The target was a DUF6471 domain-containing protein from Gammaproteobacteria.

Target sequence: MPKKDPSISQEIESLLVVSKMEWKETLKNWLPAYIKRAGLDHETLSNQLWEQFNVRQKTTNLRSKFSQGTVDGQLLMQILLLCNQQVNLTEISECYERAKMKVRDSSLRDEIEC

Starting minibinder sequence: GSKKKRFKKLFKKFLDMVRKQNGGSLSKSDIALLFGLAAASFLNAADNDDDDDDDDDDLDEDDFNPDDYLDLF

Predicted starting complex, target first:
Amino acid sequence: MPKKDPSISQEIESLLVVSKMEWKETLKNWLPAYIKRAGLDHETLSNQLWEQFNVRQKTTNLRSKFSQGTVDGQLLMQILLLCNQQVNLTEISECYERAKMKVRDSSLRDEIEC
Amino acid sequence: GSKKKRFKKLFKKFLDMVRKQNGGSLSKSDIALLFGLAAASFLNAADNDDDDDDDDDDLDEDDFNPDDYLDLF
Repeated sequence: MPKKDPSISQEIESLLVVSKMEWKETLKNWLPAYIKRAGLDHETLSNQLWEQFNVRQKTTNLRSKFSQGTVDGQLLMQILLLCNQQVNLTEISECYERAKMKVRDSSLRDEIEC
Repeated sequence: GSKKKRFKKLFKKFLDMVRKQNGGSLSKSDIALLFGLAAASFLNAADNDDDDDDDDDDLDEDDFNPDDYLDLF
């Protein structure tokens, strides 16, 4: 029997509200390593996105999005399905915790050193 | 909009893949972590203007209402 659980809804909303910069940094660090372990490069991803999902993403666009951490969520899900590799949830959580520290430290340095 | 339905289908397929990798089940906290990753990347990407996107059903914060995704848990 499905239950509506307010703590789940709050947890998801908290992640959405608090985490934009931290998740951007998380994706920059986690996603390229995950794709490399899957043995895929940007050209193969571009071809498979077209073949499997009818999605047109140029290789240069993918390269830029991975480097900036700006892969949108639909594209992210499609890439993760194409990679079909073990997803280590602890690794994602660790990248997120490191990203939180990096974002906080950068904000502190900007305020103090200026 | 149609992009919300596409995202939900893709996210469900991804969750099923991760469930298989983890013995057939995921905790609610694990699903929330994965949903946060996916939803936050939509919010970050909404500030990018990629060319050739002439579909005006783009996702925004209102499209990530957790009540619409509870059946995935």

All structures and binding outcomes described here were computed by a predictive model, and none was measured experimentally.

## Candidate 1

Q21L with D30F was predicted to impair binding. Gln21, in the binder's first helix, had hydrogen-bonded to the backbone of target Gln85 and Val87, which a leucine side chain cannot do. Asp30, in the second helix, had rested against target Leu89. No reliable binding arrangement emerged, and the starting design remained the parent sequence.

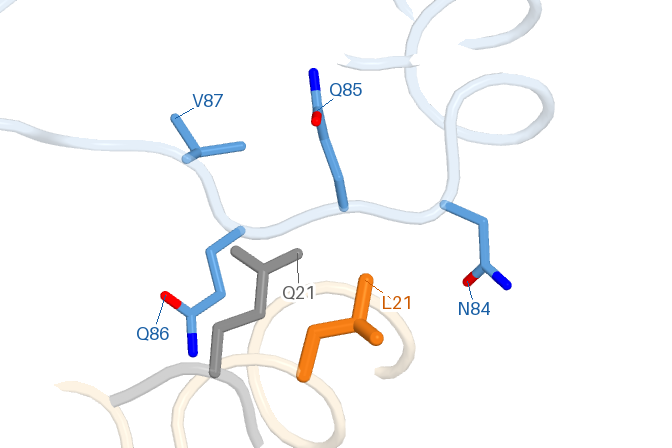
Q21L beside target Asn84, Gln85, Gln86 and Val87, with the old side chain gray, the new one orange and target residues blue. The close-ups each come from a single predicted structure, whose polar contacts are dashed; the discussion ignores those that don't recur across predictions.

## Candidate 2

R6A and K13R, both in the first helix, were expected to enhance affinity. Alanine at 6 kept only a trace of arginine's contact with target Gln74, while binder Arg13 lay against target Leu81 as lysine had. These contacts did not explain the gain. The candidate became the parent sequence.

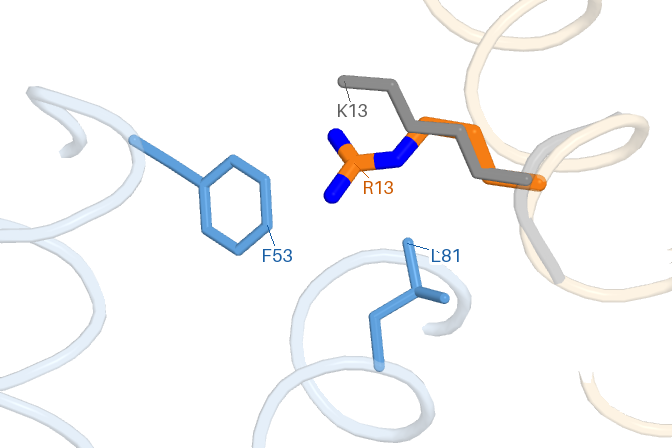
K13R with target Phe53 and Leu81.

## Candidate 3

For L37E, A40F, A45L and D50F, the predicted effect was strongly negative. In the binder's second helix, Leu37 had nestled against target Trp23, Leu27 and Trp30, Ala40 against Trp23, and Ala45 against Asp72; loop residue Asp50 had no stable partner. The candidate could not be placed confidently. Burying a carboxylate among nonpolar groups was a plausible cause, although the bulkier replacements may also have contributed.

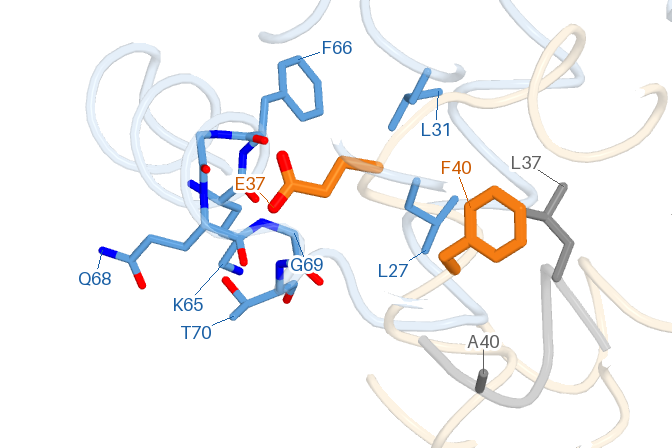
L37E and A40F overlaid on the parent's pose, with target residues including Leu27, Phe66 and Thr70.

## Candidate 4

A6G, F7I, F64K and F73Y were predicted to be severely damaging, leaving no dependable pose. Binder Ala6 had grazed target Gln74, Phe7 had covered Gly73 and Met77, and the loop residues Phe64 and Phe73 had met Leu16 and the Ile8/Ile12 pair, respectively. Altering these phenylalanines may have weakened nonpolar packing, and glycine may have loosened the first helix.

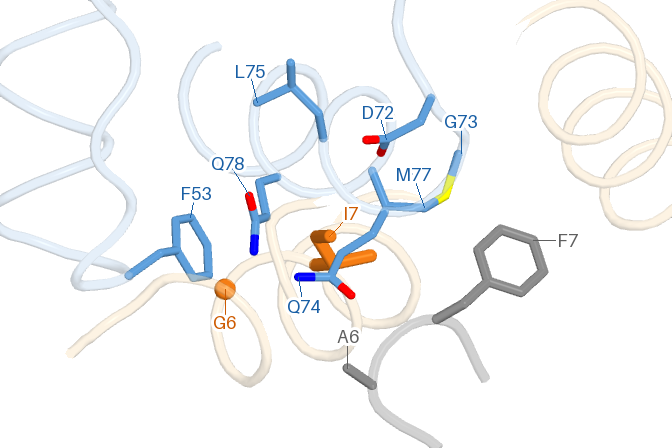
F7I and A6G overlaid on the parent's pose near target Gly73, Gln74 and Met77.

## Candidate 5

With L26Q, F42L and F73W, the modelled interaction got weaker. Binder Leu26 had only skimmed target Leu89, and Phe42 had skimmed Asp72 and Gly73, whereas Phe73 had sat against Ile8 and Ile12. Tryptophan may have fitted those isoleucines poorly, but without a trustworthy pose the cause stayed open.

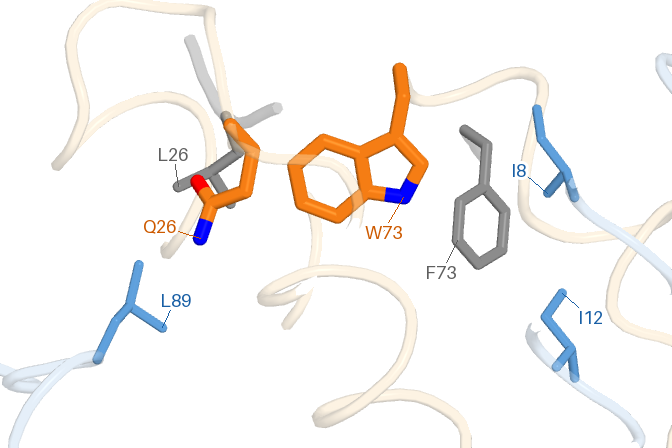
F73W and L26Q superimposed on the parent's pose with target Ile8, Ile12 and Leu89.

## Candidate 6

D30I, F35M, S41R and F73L were expected to reduce affinity. Binder Ile30 and Met35 preserved the contacts with target Leu89 and Ile12. Arg41 spread along target Thr70 to Gly73, hydrogen-bonding to the Thr70 backbone where serine had bonded to that of Val71. Binder Leu73 lost Ile12 and scarcely reached Ile8. Binder Leu33 and Ala38 also left target Trp23 and Met77, so lost nonpolar packing may have outweighed arginine's wider reach.

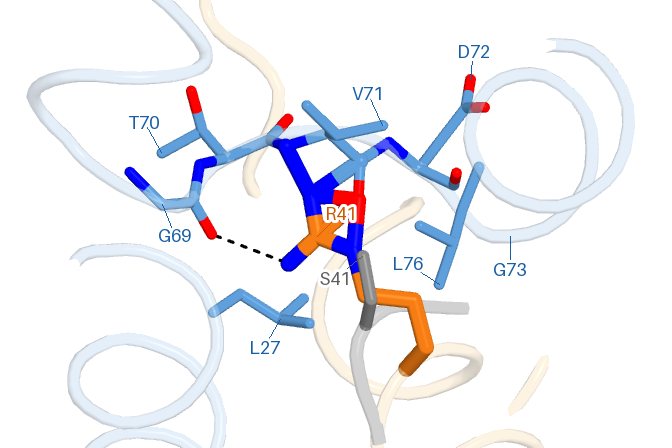
S41R beside target Thr70, Val71, Asp72 and Gly73.

## Candidate 7

R13S, Q21Y and L37D were predicted to impair binding severely, and no credible pose was found. They replaced the binder's contact with target Leu81, its amide bonded to the Gln85 and Val87 backbone, and its leucine against Trp23, Leu27 and Trp30. As in candidate 3, an acid at 37 probably suited that nonpolar surface badly, though it was not tested alone.

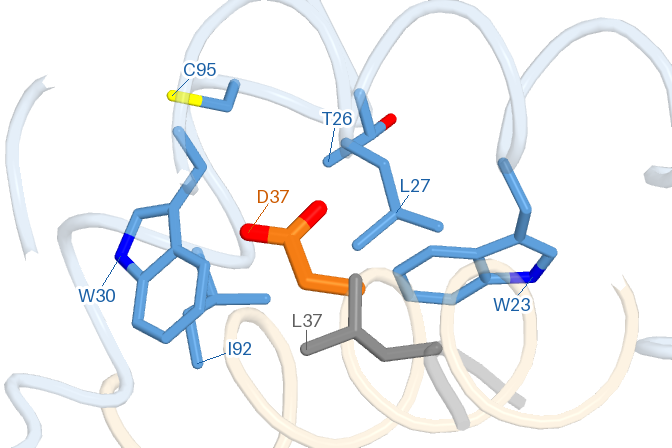
L37D overlaid on the parent's pose among target Trp23, Leu27 and Trp30.

## Candidate 8

The predicted effect of K28F and G36W, in the second helix, was negative. Binder Phe28 kept lysine's contact with target Ile8 but forfeited its salt bridge to Asp5. Trp36 leaned on target Leu15 and Leu16, where glycine had just brushed Leu16 and Trp23. Binder Phe7 and Phe14 lost target Gly73 and Val87, suggesting that the bulky additions disturbed the fit elsewhere.

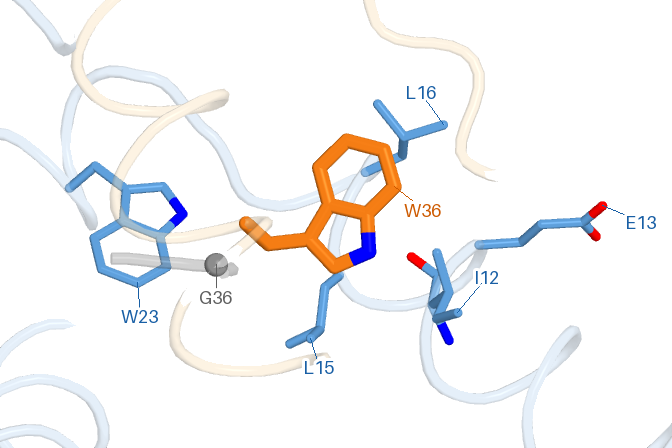
G36W with target Leu15, Leu16 and Trp23.

## Candidate 9

G36S with L37M was predicted to be advantageous. Binder Ser36 made firmer contact with target Trp23 than glycine had. Met37 retained Trp23, Leu27 and Trp30 and also reached target Leu76. A small residue beside a flexible nonpolar one apparently filled this site better, although their contributions could not be separated. Both entered the parent sequence.

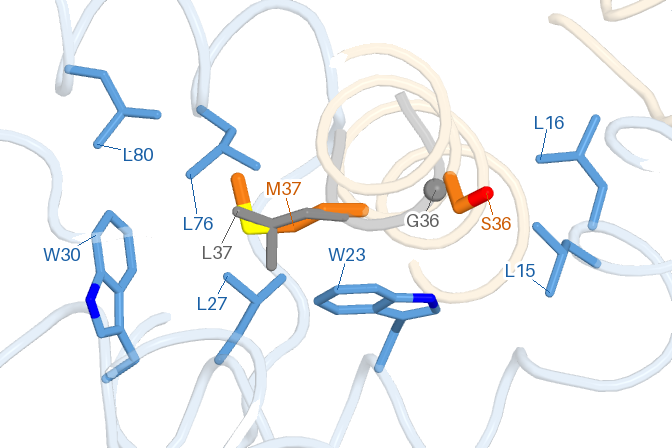
L37M and G36S with target Trp23, Leu27, Trp30 and Leu76.

## Candidate 10

M37F and N48H weakened the modelled interaction. Binder Phe37 kept methionine's partners and added target Ile92, while His48, in a loop, met target Thr70 as asparagine had. Binder Ser41 lost its contact with target Asp72. The rigid ring may have fitted less comfortably despite touching more, but the contacts offered no clear explanation.

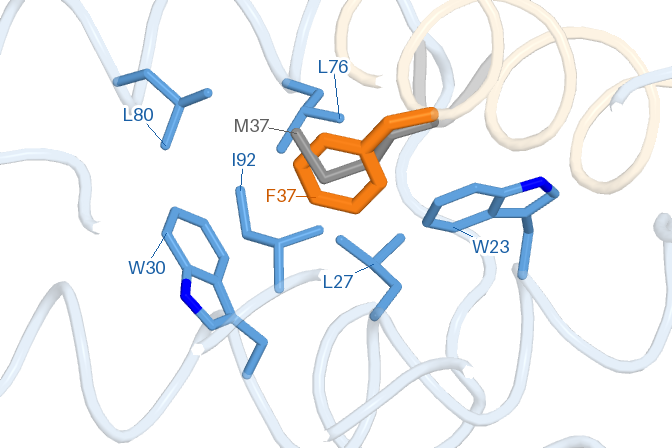
M37F among target Trp23, Leu27, Trp30, Leu76 and Ile92.

## Candidate 11

S41A, D52A and P66V were predicted to be tolerated, with binding essentially unchanged. Binder Ala41 stayed against target Asp72 and gained a backbone-to-backbone hydrogen bond with Gly73. Position 52 had no lasting contact in either form, and Val66, in the third helix, kept target Ile12 and Glu13 but lost Ser9. Gains and losses seemed to cancel, and the parent sequence was retained.

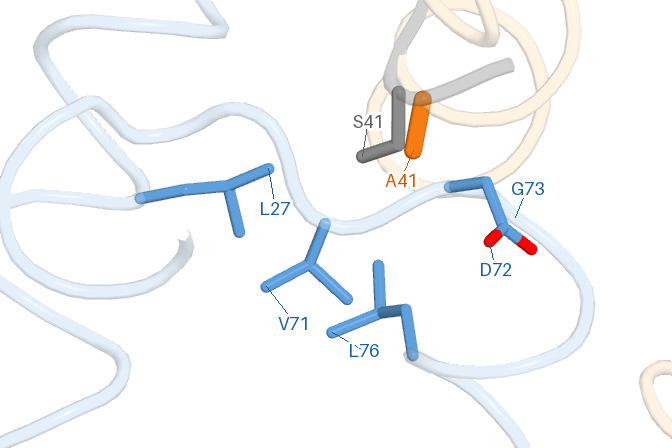
S41A near target Val71, Asp72 and Gly73.

## Candidate 12

Q21K with A32P was expected to reduce affinity sharply, and the pose became uncertain. Lysine removed the binder amide that had bonded to the backbone of target Gln85 and Val87. Binder Ala32 had hardly touched target Ile12, but proline, lacking a backbone NH, may have distorted the second helix.

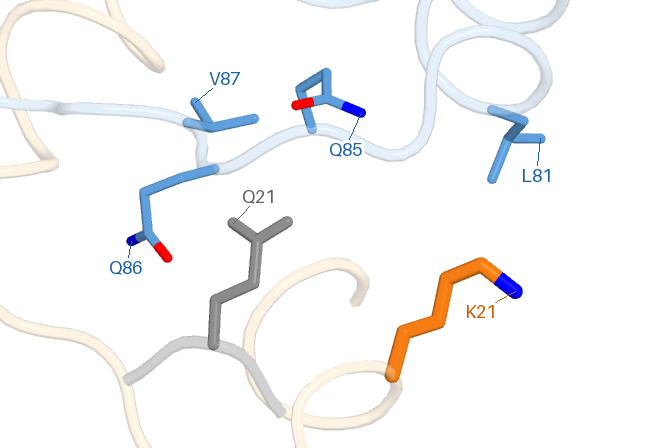
Q21K laid over the parent's pose near target Gln85, Gln86 and Val87.

## Candidate 13

Q21R, F35K, D50E and D51H had a strongly negative predicted effect. Binder Arg21 hydrogen-bonded to target Asn84 instead of the Gln85 and Val87 backbone. Lys35 abandoned phenylalanine's packing on target Ile12 and Leu16, and neither Glu50 nor His51 held a partner. The binder shifted, perhaps because separate anchors were lost together.

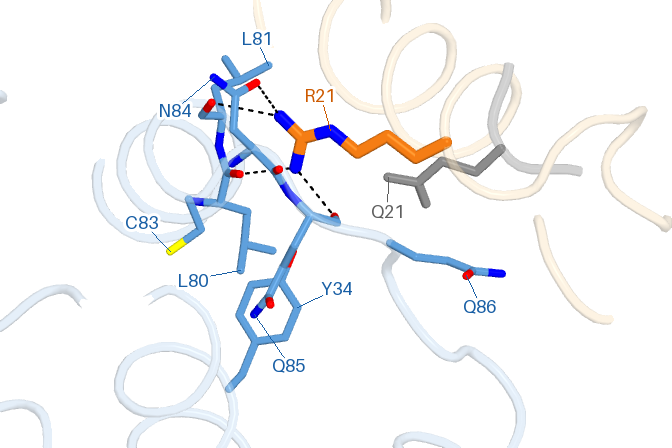
Q21R with target Asn84, Gln85 and Gln86.

## Candidate 14

Q21H and M37F were predicted to be damaging. Binder His21 hydrogen-bonded to target Asn84, giving up glutamine's backbone partners, and Phe37 again added target Ile92 to methionine's contacts. The recurrence cast suspicion on phenylalanine at 37, though either substitution could have been responsible.

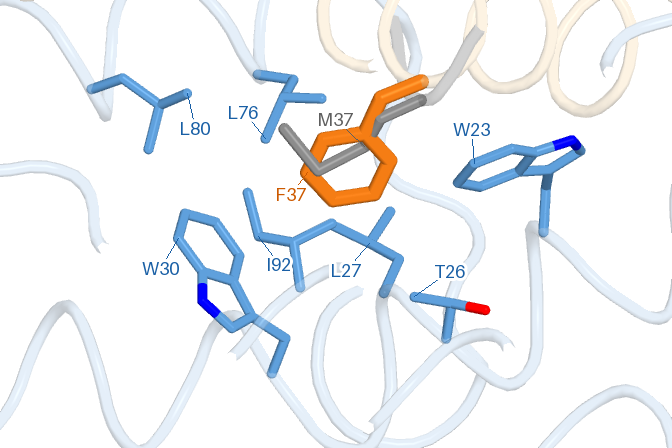
M37F with target Trp23, Leu27, Leu76 and Ile92.

## Candidate 15

The modelled interaction got weaker with Q21L and F73L. Binder Leu21 lay along target Asn84 to Gln86 and bonded to Gln86 through its own backbone, but glutamine's hydrogen bonds were gone. Leu73 only grazed target Ile12, on which phenylalanine had rested. Both changes plausibly loosened the fit.

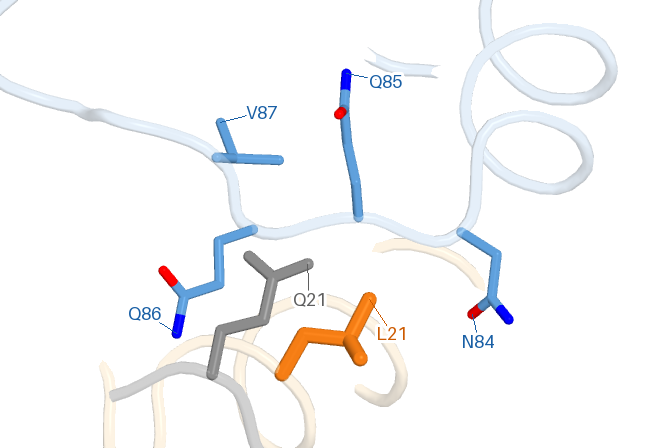
Q21L alongside target Asn84, Gln85, Gln86 and Val87.

## Candidate 16

L10I, F42S and D51W were predicted to improve binding. Ile10, in the binder's first helix, kept target Gln74, Met77 and Gln78 and added Leu81. Ser42 exchanged phenylalanine's packing on target Asp72 to Gln74 for a hydrogen bond to the Gly73 backbone, which suggested that a small polar group suited this spot. Trp51, like aspartate, found no steady partner. All three passed into the parent sequence.

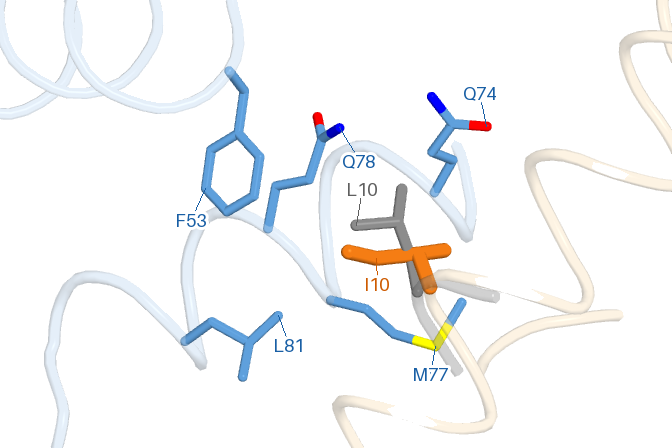
L10I with target Gln74, Met77, Gln78 and Leu81.

## Candidate 17

A6R, A39V, A40T and S41A were expected to enhance affinity and were carried forward. Restored binder Arg6 regained firm contact with target Gln74, Val39 lost alanine's faint touch on Leu16, and Ala41 stayed against Asp72. Thr40 extended alanine's Trp23 contact to target Val18 and Lys20, and binder Lys28 gained a salt bridge to target Glu11. Threonine's fuller packing was a plausible contributor, although it was not isolated.

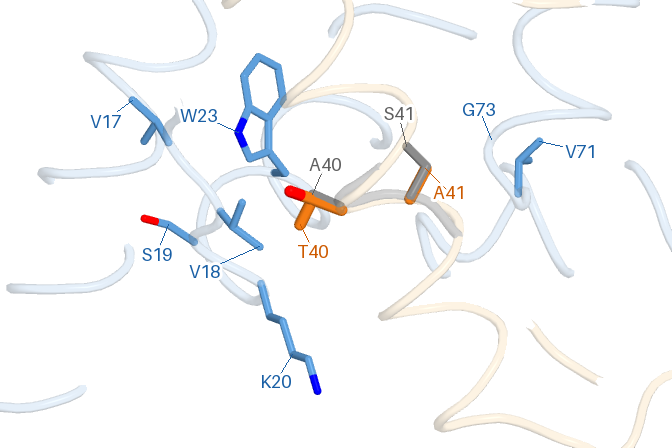
A40T and S41A with target Val18, Lys20, Trp23 and Gly73.

## What the predictions favored

Candidate 17 was the best design overall, with a confidently modelled interface and predicted binding far better than at the start. It carried L10I, K13R, G36S, L37M, A39V, A40T, S41A, F42S and D51W.

Final sequence: GSKKKRFKKIFKRFLDMVRKQNGGSLSKSDIALLFSMAVTASLNAADNDDWDDDDDDDLDEDDFNPDDYLDLF

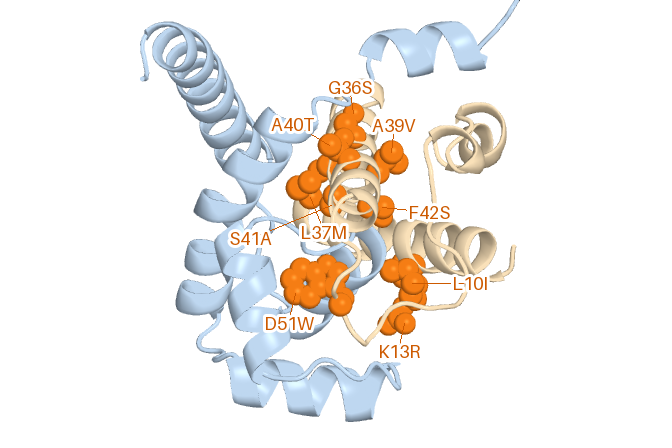
The final complex, with the target pale blue, the binder pale orange and side chains that differ from the start as orange spheres.

The predictions favored nonpolar packing secured by hydrogen bonds to the target backbone. In the binder's first helix, Phe7, Ile10, Phe14 and Met17 covered the surface around target Met77, Leu80 and Leu81, while Gln21 bonded to Gln85 and Val87. In the second, flexible Met37 occupied the site formed by target Trp23, Leu27, Leu76 and Ile92, flanked by compact Ser36 and Thr40. Small residues at 41 and 42 suited target Asp72 and Gly73, and binder Phe35 and Phe73 covered target Leu16 and Ile12.

Every candidate that replaced binder Gln21, Phe35 or Phe73 was predicted to bind less well. So were those with an acid or phenylalanine at 37, tryptophan at 36, arginine at 41 or proline at 32. Because substitutions always came in groups, these were patterns to avoid rather than proven individual effects.